# Tuning a nanobody against a TPR-like protein

The target is a TPR-like protein from leotiomyceta, possibly one domain of it: MYMRALQGYEEVLGPKHTSTLDTVNNLGLLYSDQGNLKESEEMYMRALQGFEETLDAETLPRYRPALDTIWNLGDLFAAKGEVHKAKTIGLRVNYYLLIIRKESSQTT

The starting nanobody, numbered sequentially rather than by an antibody scheme: QVQLQESGGGLVQAGGSLRLSCAVSGITFSKYHFYWYRQAPGKQRELVAIISRMGSTGYADSAKGRFTISRDNTKNTVYLQMDNLKPEDTAVYYCNAARGTADYWGQGTQVTVSS

Here is the predicted structure of the unmutated complex.
Amino acid sequence: MYMRALQGYEEVLGPKHTSTLDTVNNLGLLYSDQGNLKESEEMYMRALQGFEETLDAETLPRYRPALDTIWNLGDLFAAKGEVHKAKTIGLRVNYYLLIIRKESSQTT
Amino acid sequence: QVQLQESGGGLVQAGGSLRLSCAVSGITFSKYHFYWYRQAPGKQRELVAIISRMGSTGYADSAKGRFTISRDNTKNTVYLQMDNLKPEDTAVYYCNAARGTADYWGQGTQVTVSS
């Protein structure tokens, strides 16, 4: 299912369109459910890199599939016992949460 | 059918505490990340807290140190403990479940903090 959708999105929209990247993240979830942690990590990393290249810092944390990808990586590293990498992902999430707060605090 | 049902909101004096609950059915609870969002009148909805499916947490700066998100996989429930509440915390609070592109929202619970 996701592999056919990925091929279609890549051909029509390109490899870094958000719809393509959403599918890449969903493949990461599928690989994780199968216990294929290496393939899962590769998909999450591809999705996150694509989101960070195509979405600005203010948009990214408001785009839920991108935020989901960050948390999926954190959980994956924790599951693999890679504590330092999991902590680094947590710091990245905190950065994006600060950006969201700045936009909200400007409303009067 | 997927249901996220928030409860625990209400009126509280500044400095007080509330505990919000989000009861979840219709999905495999343990596979989802959960979020608390809030929206005050005339403002954009803002992220308050995140808990990952494995229990890692993140907080918006406005919530850090005062709010605690948690989950109980045996009760399929997400919580938001809110301490030292301020009038600025007055909003409708929403529970959200996310997995990839799947995205489910509750109807919200009103929290009102009086000075």

All structures and binding changes here come from a model's prediction for each variant, not from measurement.

## CDR1 and CDR3

The first mutant pairs Y35L with T101E. In CDR1, Tyr35 rests against the target's Leu67, while Thr101 in CDR3 touches the target's Asp22 and hydrogen-bonds to its Asn26. Predicted binding is far weaker, and the model finds no reliable pose. A glutamate beside Asp22 could be repelled, but losing the aromatic ring may matter as much.

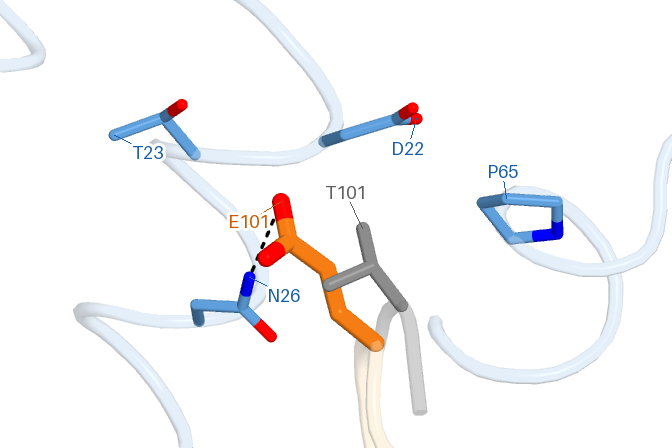
T101E near the target's Asp22 and Asn26, with the old side chain in gray, the new one in orange and target residues in blue. These views use one predicted model apiece and draw its polar contacts as dashes; the text counts only contacts that most of the models share.

Next come H33L and N96D. His33 in CDR1 lies against the target's Asp68 and Trp71 and hydrogen-bonds to its Asn72; Asn96 in CDR3 hydrogen-bonds to the target's Arg64. Predicted binding hardly moves, so the starting design remains the baseline. Leu33 keeps only the Trp71 contact, while Asp96 forms a salt bridge with Arg64. Gains and losses may cancel.

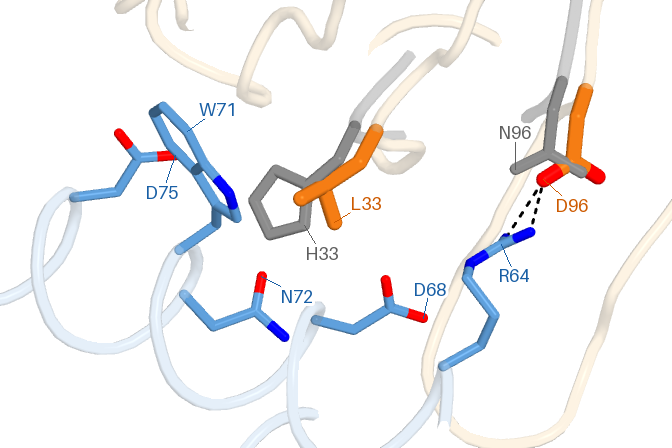
H33L and N96D with the target's Arg64, Asp68, Trp71 and Asn72.

## CDR2 and the target's Trp71, Asp75 and Arg64

G58Y and D103Y introduce two tyrosines. Gly58 in CDR2 only grazes the target's Trp71, Asn94 and Leu97, and Asp103 in CDR3 forms a salt bridge with its Arg64. The complex is predicted to be about as stable as before, and neither mutation is kept. Tyr58 settles against Trp71 and Leu97, but Tyr103 scarcely reaches Arg64.

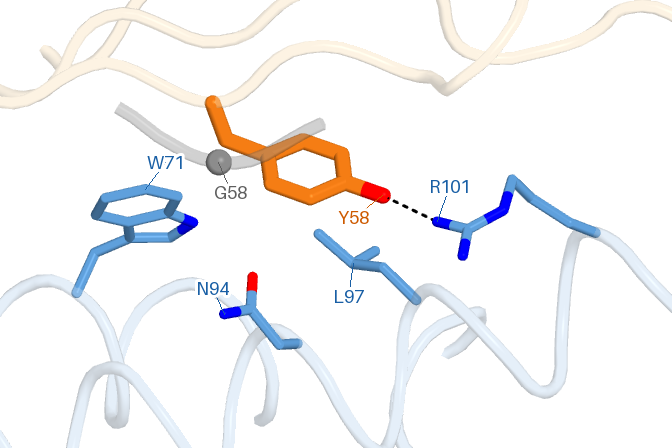
G58Y beside the target's Trp71, Asn94 and Leu97.

G58Y is then tried alone, replacing the same lightly touching glycine. Predicted binding is again essentially unchanged. The ring meets the target's Trp71, Val93, Asn94 and Leu97, but the binder's His33, Tyr37 and Leu47 each lose a contact, perhaps offsetting the gain. Comparing these two mutants also suggests that Asp103's salt bridge is dispensable.

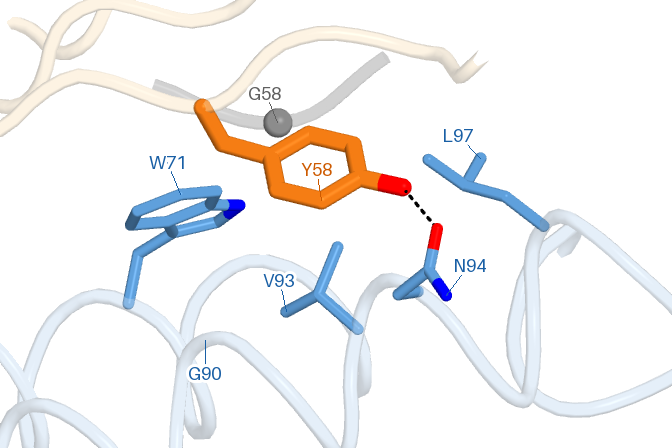
G58Y among the target's Trp71, Val93, Asn94 and Leu97.

R53N and M54Y alter neighboring CDR2 residues whose backbones both hydrogen-bond to the target's Asp75. Arg53 also forms a salt bridge with that aspartate, and Met54 leans on it. The pair is predicted to diminish binding and is dropped. With no trustworthy pose, the cause is uncertain, though a rigid ring may fit poorly where flexible methionine sat.

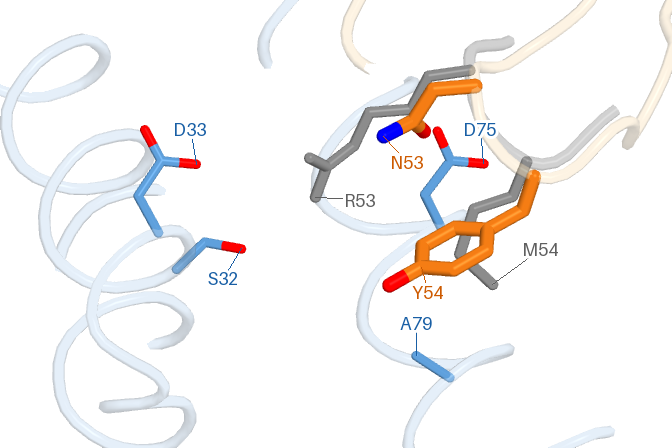
R53N and M54Y near the target's Asp75 and Ala79.

## CDR3 along the target's Leu29, Arg64 and Asp68

G100E adds a side chain to a glycine whose backbone hydrogen-bonds to the target's Asp68. This is predicted to destabilize the complex severely, leaving the pose uncertain. There may be no room for a side chain, and a negative charge near Asp68 could add to the cost.

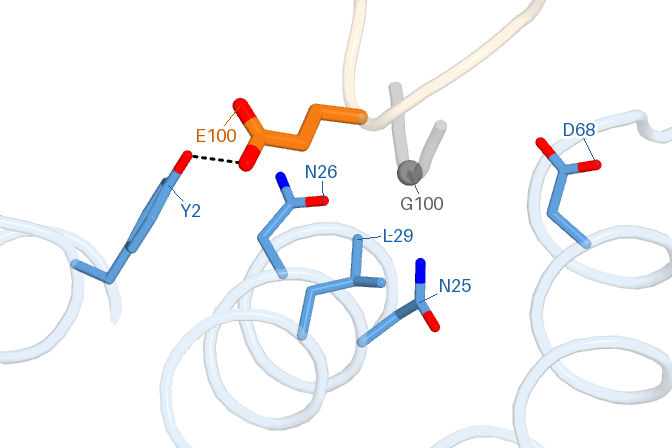
G100E near the target's Asn25, Asn26, Leu29 and Asp68.

N96L swaps the asparagine that hydrogen-bonds to the target's Arg64 for a nonpolar residue of similar size. It is predicted to boost binding and becomes the new baseline. Leu96 itself has little contact with Arg64, and the binder's Tyr37 lets go of it. Instead, the arginine gains a hydrogen bond from the Gly100 backbone and packs against Asp103. The benefit may be indirect, with Arg64 settling more snugly into the rest of CDR3.

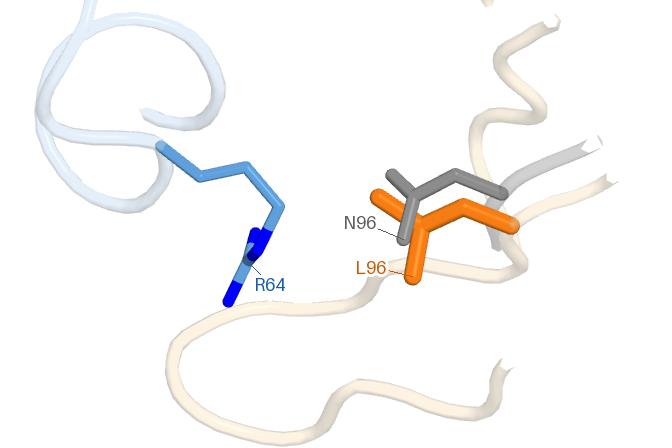
N96L beside the target's Arg64.

R99H changes an arginine that lies along the target's Leu29 and forms a salt bridge with its Asp33. Predicted binding is weaker. His99 still touches Leu29, but the salt bridge is gone, probably because histidine is shorter and mostly uncharged.

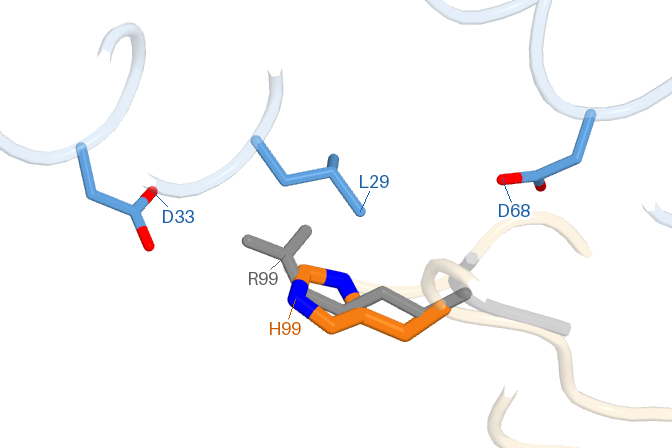
R99H with the target's Leu29, Asp33 and Asp68.

## Across the three loops

M54Y is now combined with R99K. Met54 contacts the target's Asp75, and Arg99 spans its Leu29 and Asp33. Predicted binding falls sharply, with no dependable pose. Lysine keeps the charge but lacks arginine's broad hydrogen-bonding tip. Still, both mutants containing Tyr54 fare poorly, so lysine cannot be singled out.

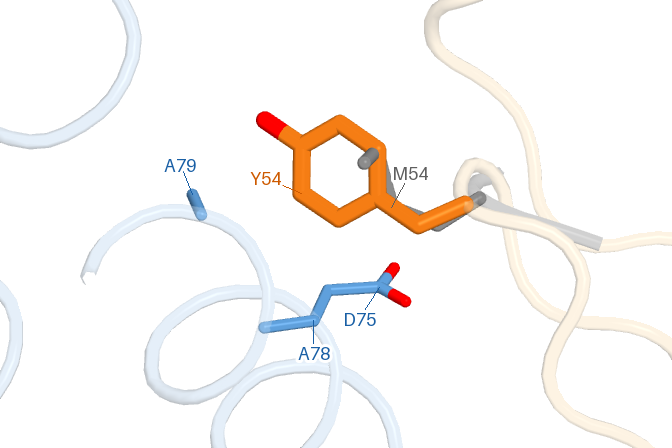
M54Y near the target's Asp75, Ala78 and Ala79.

H33M and Y35G remove two rings from CDR1. His33 contacts the target's Asp68, Trp71 and Asn72, and in this baseline Tyr35 touches both its Arg64 and Leu67. The predicted complex is far less stable, and the model cannot place the binder with confidence. Since an earlier mutant tolerated leucine at 33, the gap left by Gly35 is a plausible culprit, though it is not tested alone.

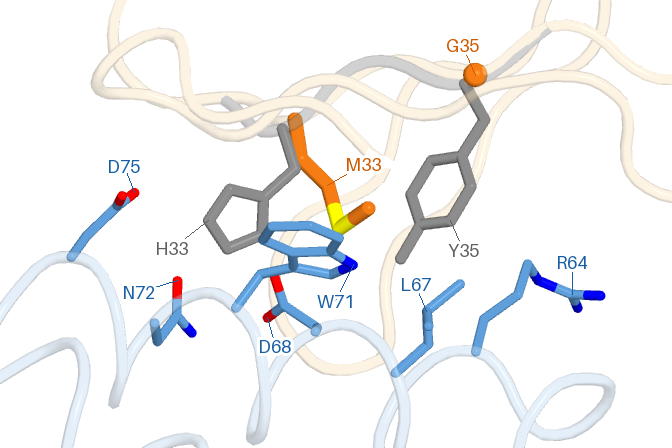
H33M and Y35G facing the target's Arg64, Leu67, Asp68, Trp71 and Asn72.

Y35F and T101L each remove a hydroxyl. Tyr35 sits against the target's Arg64 and Leu67, while Thr101 touches its Asp22 and now hydrogen-bonds to its Asn26 through both side chain and backbone. The mutant is predicted to diminish binding greatly, again without a reliable pose. Phenylalanine is the gentler swap, which hints that Thr101's small, polar side chain matters, but neither position is ever changed alone.

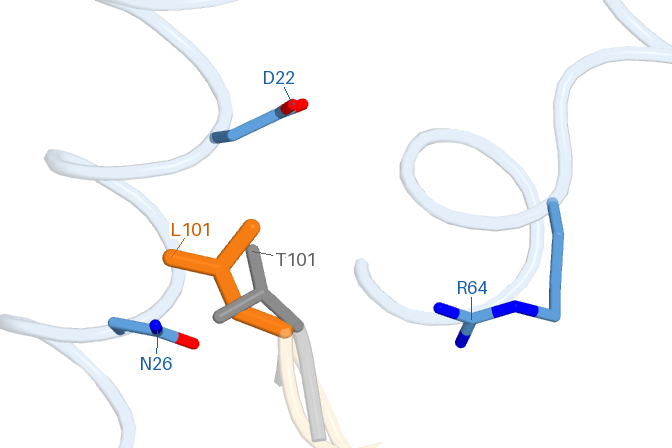
T101L near the target's Asp22, Asn26 and Arg64.

I50R and A102D add opposite charges. Ile50 in CDR2 rests on the target's Trp71, and Ala102 in CDR3 just brushes its Arg64. Together they are predicted to destabilize the complex. Arg50 still meets Trp71, and Asp102 makes no salt bridge. Despite some new contacts elsewhere, the binder's His33 loses Trp71, and residues 53 and 54 lose their backbone bonds to the target's Asp75. The long arginine may be displacing CDR2.

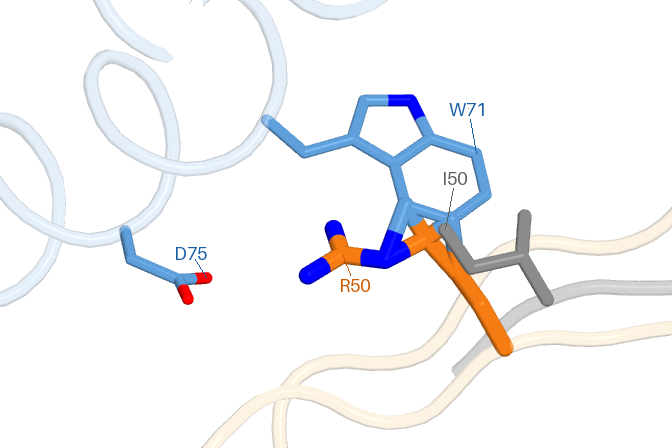
I50R with the target's Trp71 and Asp75.

## CDR3 around the target's Arg64

D103W replaces the aspartate that both packs against the target's Arg64 and pairs with its charge. Predicted binding weakens. Trp103 still lies against the arginine, but the binder's Ala98 and the Gly100 backbone lose hold of it, and Thr101 loses its backbone bond to the target's Asn26. The large ring probably shifts the loop.

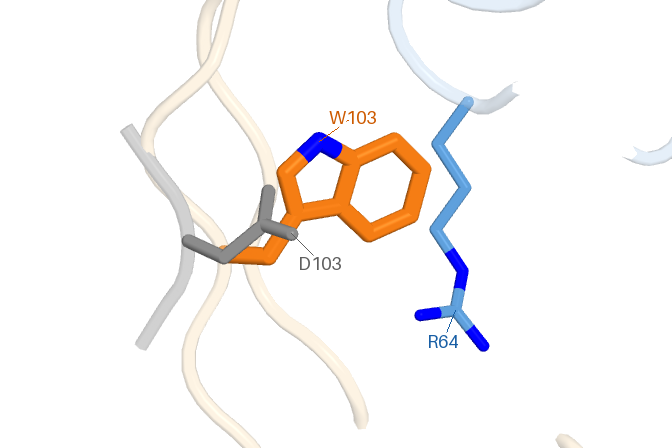
D103W beside the target's Arg64.

A102L and D103Q change the alanine at the edge of the target's Arg64 and the aspartate that bridges to it. Predicted binding is stronger, and both mutations join N96L in the baseline. Gln103 hydrogen-bonds to Arg64, Leu102 hardly touches it, and the binder's Met54 gains a contact with the target's Ala79. A neutral partner seems sufficient for the arginine, but the contacts do not show which mutation supplies the gain.

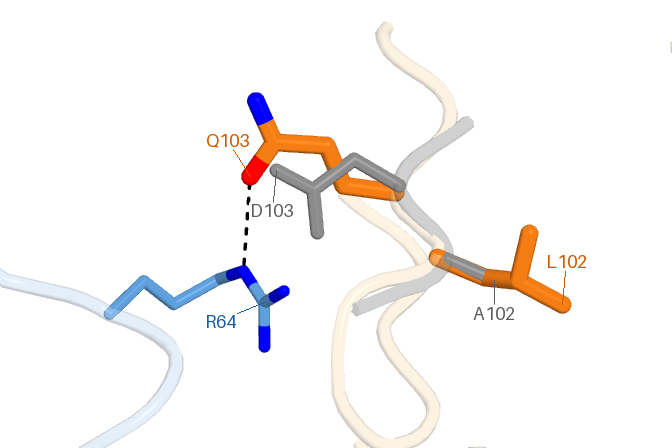
A102L and D103Q near the target's Arg64.

G100T puts a small, branched residue in place of the glycine, whose backbone now bonds to the target's Arg64 and Asp68. It is predicted to destabilize the complex severely, and no convincing pose emerges. Neutral threonine suffers as glutamate did, suggesting a lack of space or a backbone shape that needs glycine.

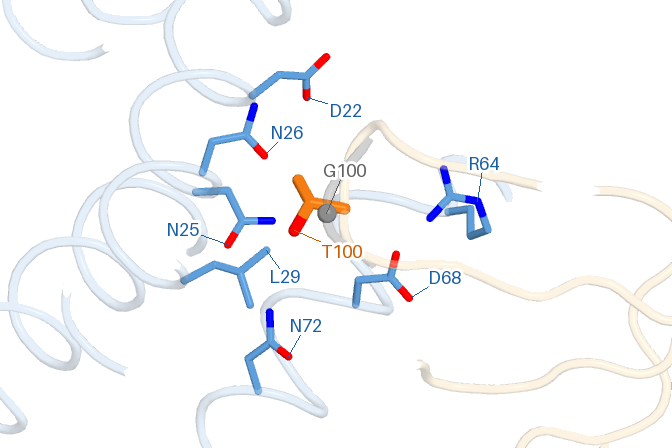
G100T among the target's Asn25, Asn26, Leu29, Arg64 and Asp68.

A98P replaces an alanine that nestles against the target's Arg64. Predicted binding is much weaker. Pro98 contacts the target's Asp68 instead, and the binder's Tyr35 also turns from Arg64 to Asp68, while His33 loses its bond to the target's Asn72. Proline's constrained backbone may distort CDR3 and unsettle CDR1 beside it.

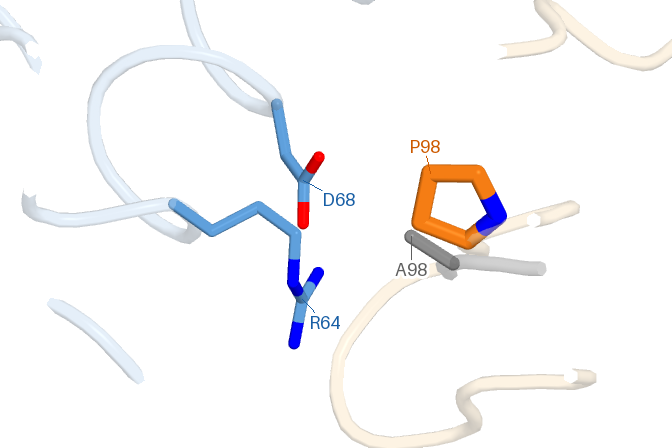
A98P with the target's Arg64 and Asp68.

## CDR2 beside the target's Trp71 and Asp75

G58V revisits the glycine that skims the target's Trp71 and Leu97. Predicted binding drops steeply. Val58 packs against both, while the binder's His33 loses the target's Asp68 and Met54 loses its Ala79. These contacts do not explain the size of the drop. The larger tyrosine was tolerated on an earlier baseline, so branching close to the backbone is a likelier problem than bulk.

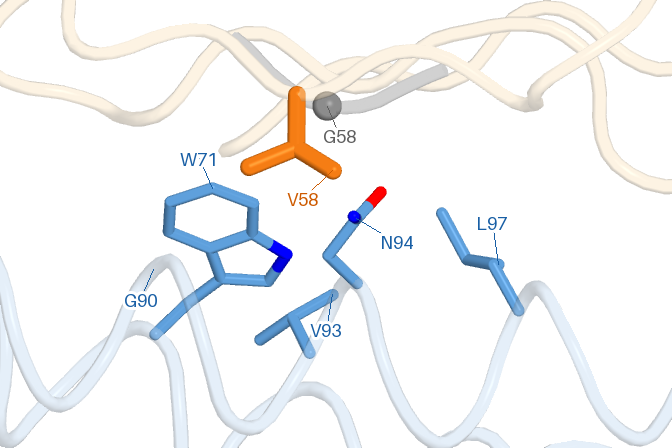
G58V beside the target's Trp71, Val93, Asn94 and Leu97.

R53A and M54L change the two residues whose backbones bond to the target's Asp75. Arg53 also supplies a salt bridge there, and Met54 touches the target's Asp75 and Ala79. The pair is predicted to stabilize the complex and is kept. Both backbone bonds survive, and Leu54 still rests on Asp75, although the salt bridge and the Ala79 contact disappear. Backbone placement seems to matter more here than charge, but the contacts do not explain the gain or assign it to either mutation.

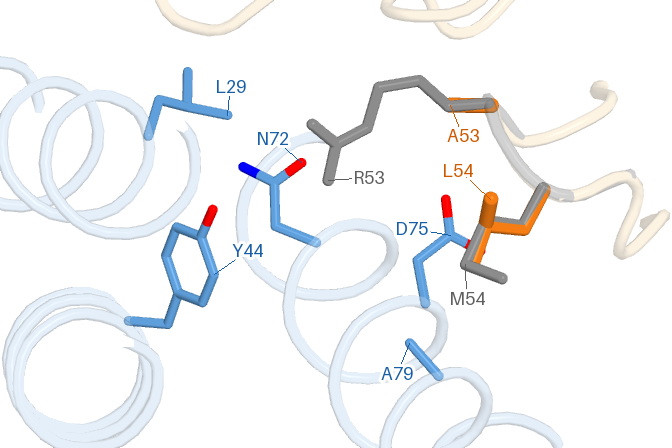
R53A and M54L near the target's Asn72, Asp75 and Ala79.

## What this target wants

The best design carries R53A, M54L, N96L, A102L and D103Q. It has a confidently modelled interface and far stronger predicted binding than the start: QVQLQESGGGLVQAGGSLRLSCAVSGITFSKYHFYWYRQAPGKQRELVAIISALGSTGYADSAKGRFTISRDNTKNTVYLQMDNLKPEDTAVYYCLAARGTLQYWGQGTQVTVSS

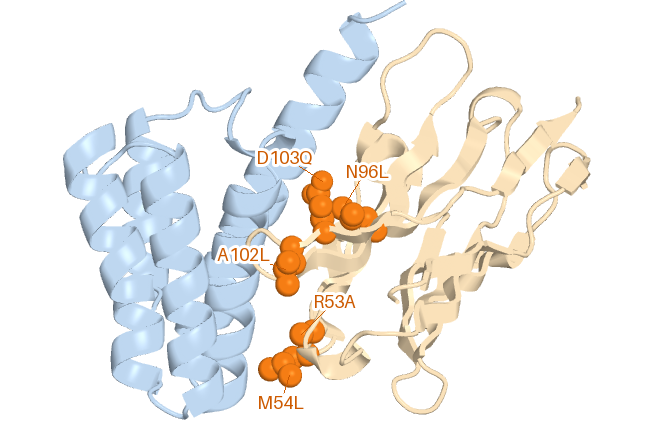
The final complex, with the target in pale blue, the binder in pale orange and side chains that differ from the start as orange spheres.

The predictions favor a closely fitting CDR3. The binder's Ala98 packs against the target's Arg64, and Gly100 offers its bare backbone to Arg64 and Asp68. Position 99 suits a long, positive arginine that reaches across the target's Leu29 to Asp33, which the binder's Lys31 also engages. Small, polar Thr101 complements the target's Asn26. Around Arg64, the predictions favor nonpolar Leu96, Tyr35's ring and a neutral hydrogen-bonding Gln103, the last tested only alongside Leu102.

The binder's His33, Ile50, Ser52 and Ser56 cover the target's Trp71, while Asp61 in the framework pairs with the target's Arg101. The target's Asp75 is held by Ser52 and the backbone of residues 53 and 54, where alanine and leucine work well together.

The predictions argue against side chains at 100, proline at 98, histidine at 99, tryptophan at 103 and valine at 58. Paired mutants also cast doubt on tyrosine at 54, arginine at 50, and replacing Tyr35 or Thr101. Throughout, preserving the loops' backbone hydrogen bonds appears more useful than adding bulk or keeping every salt bridge.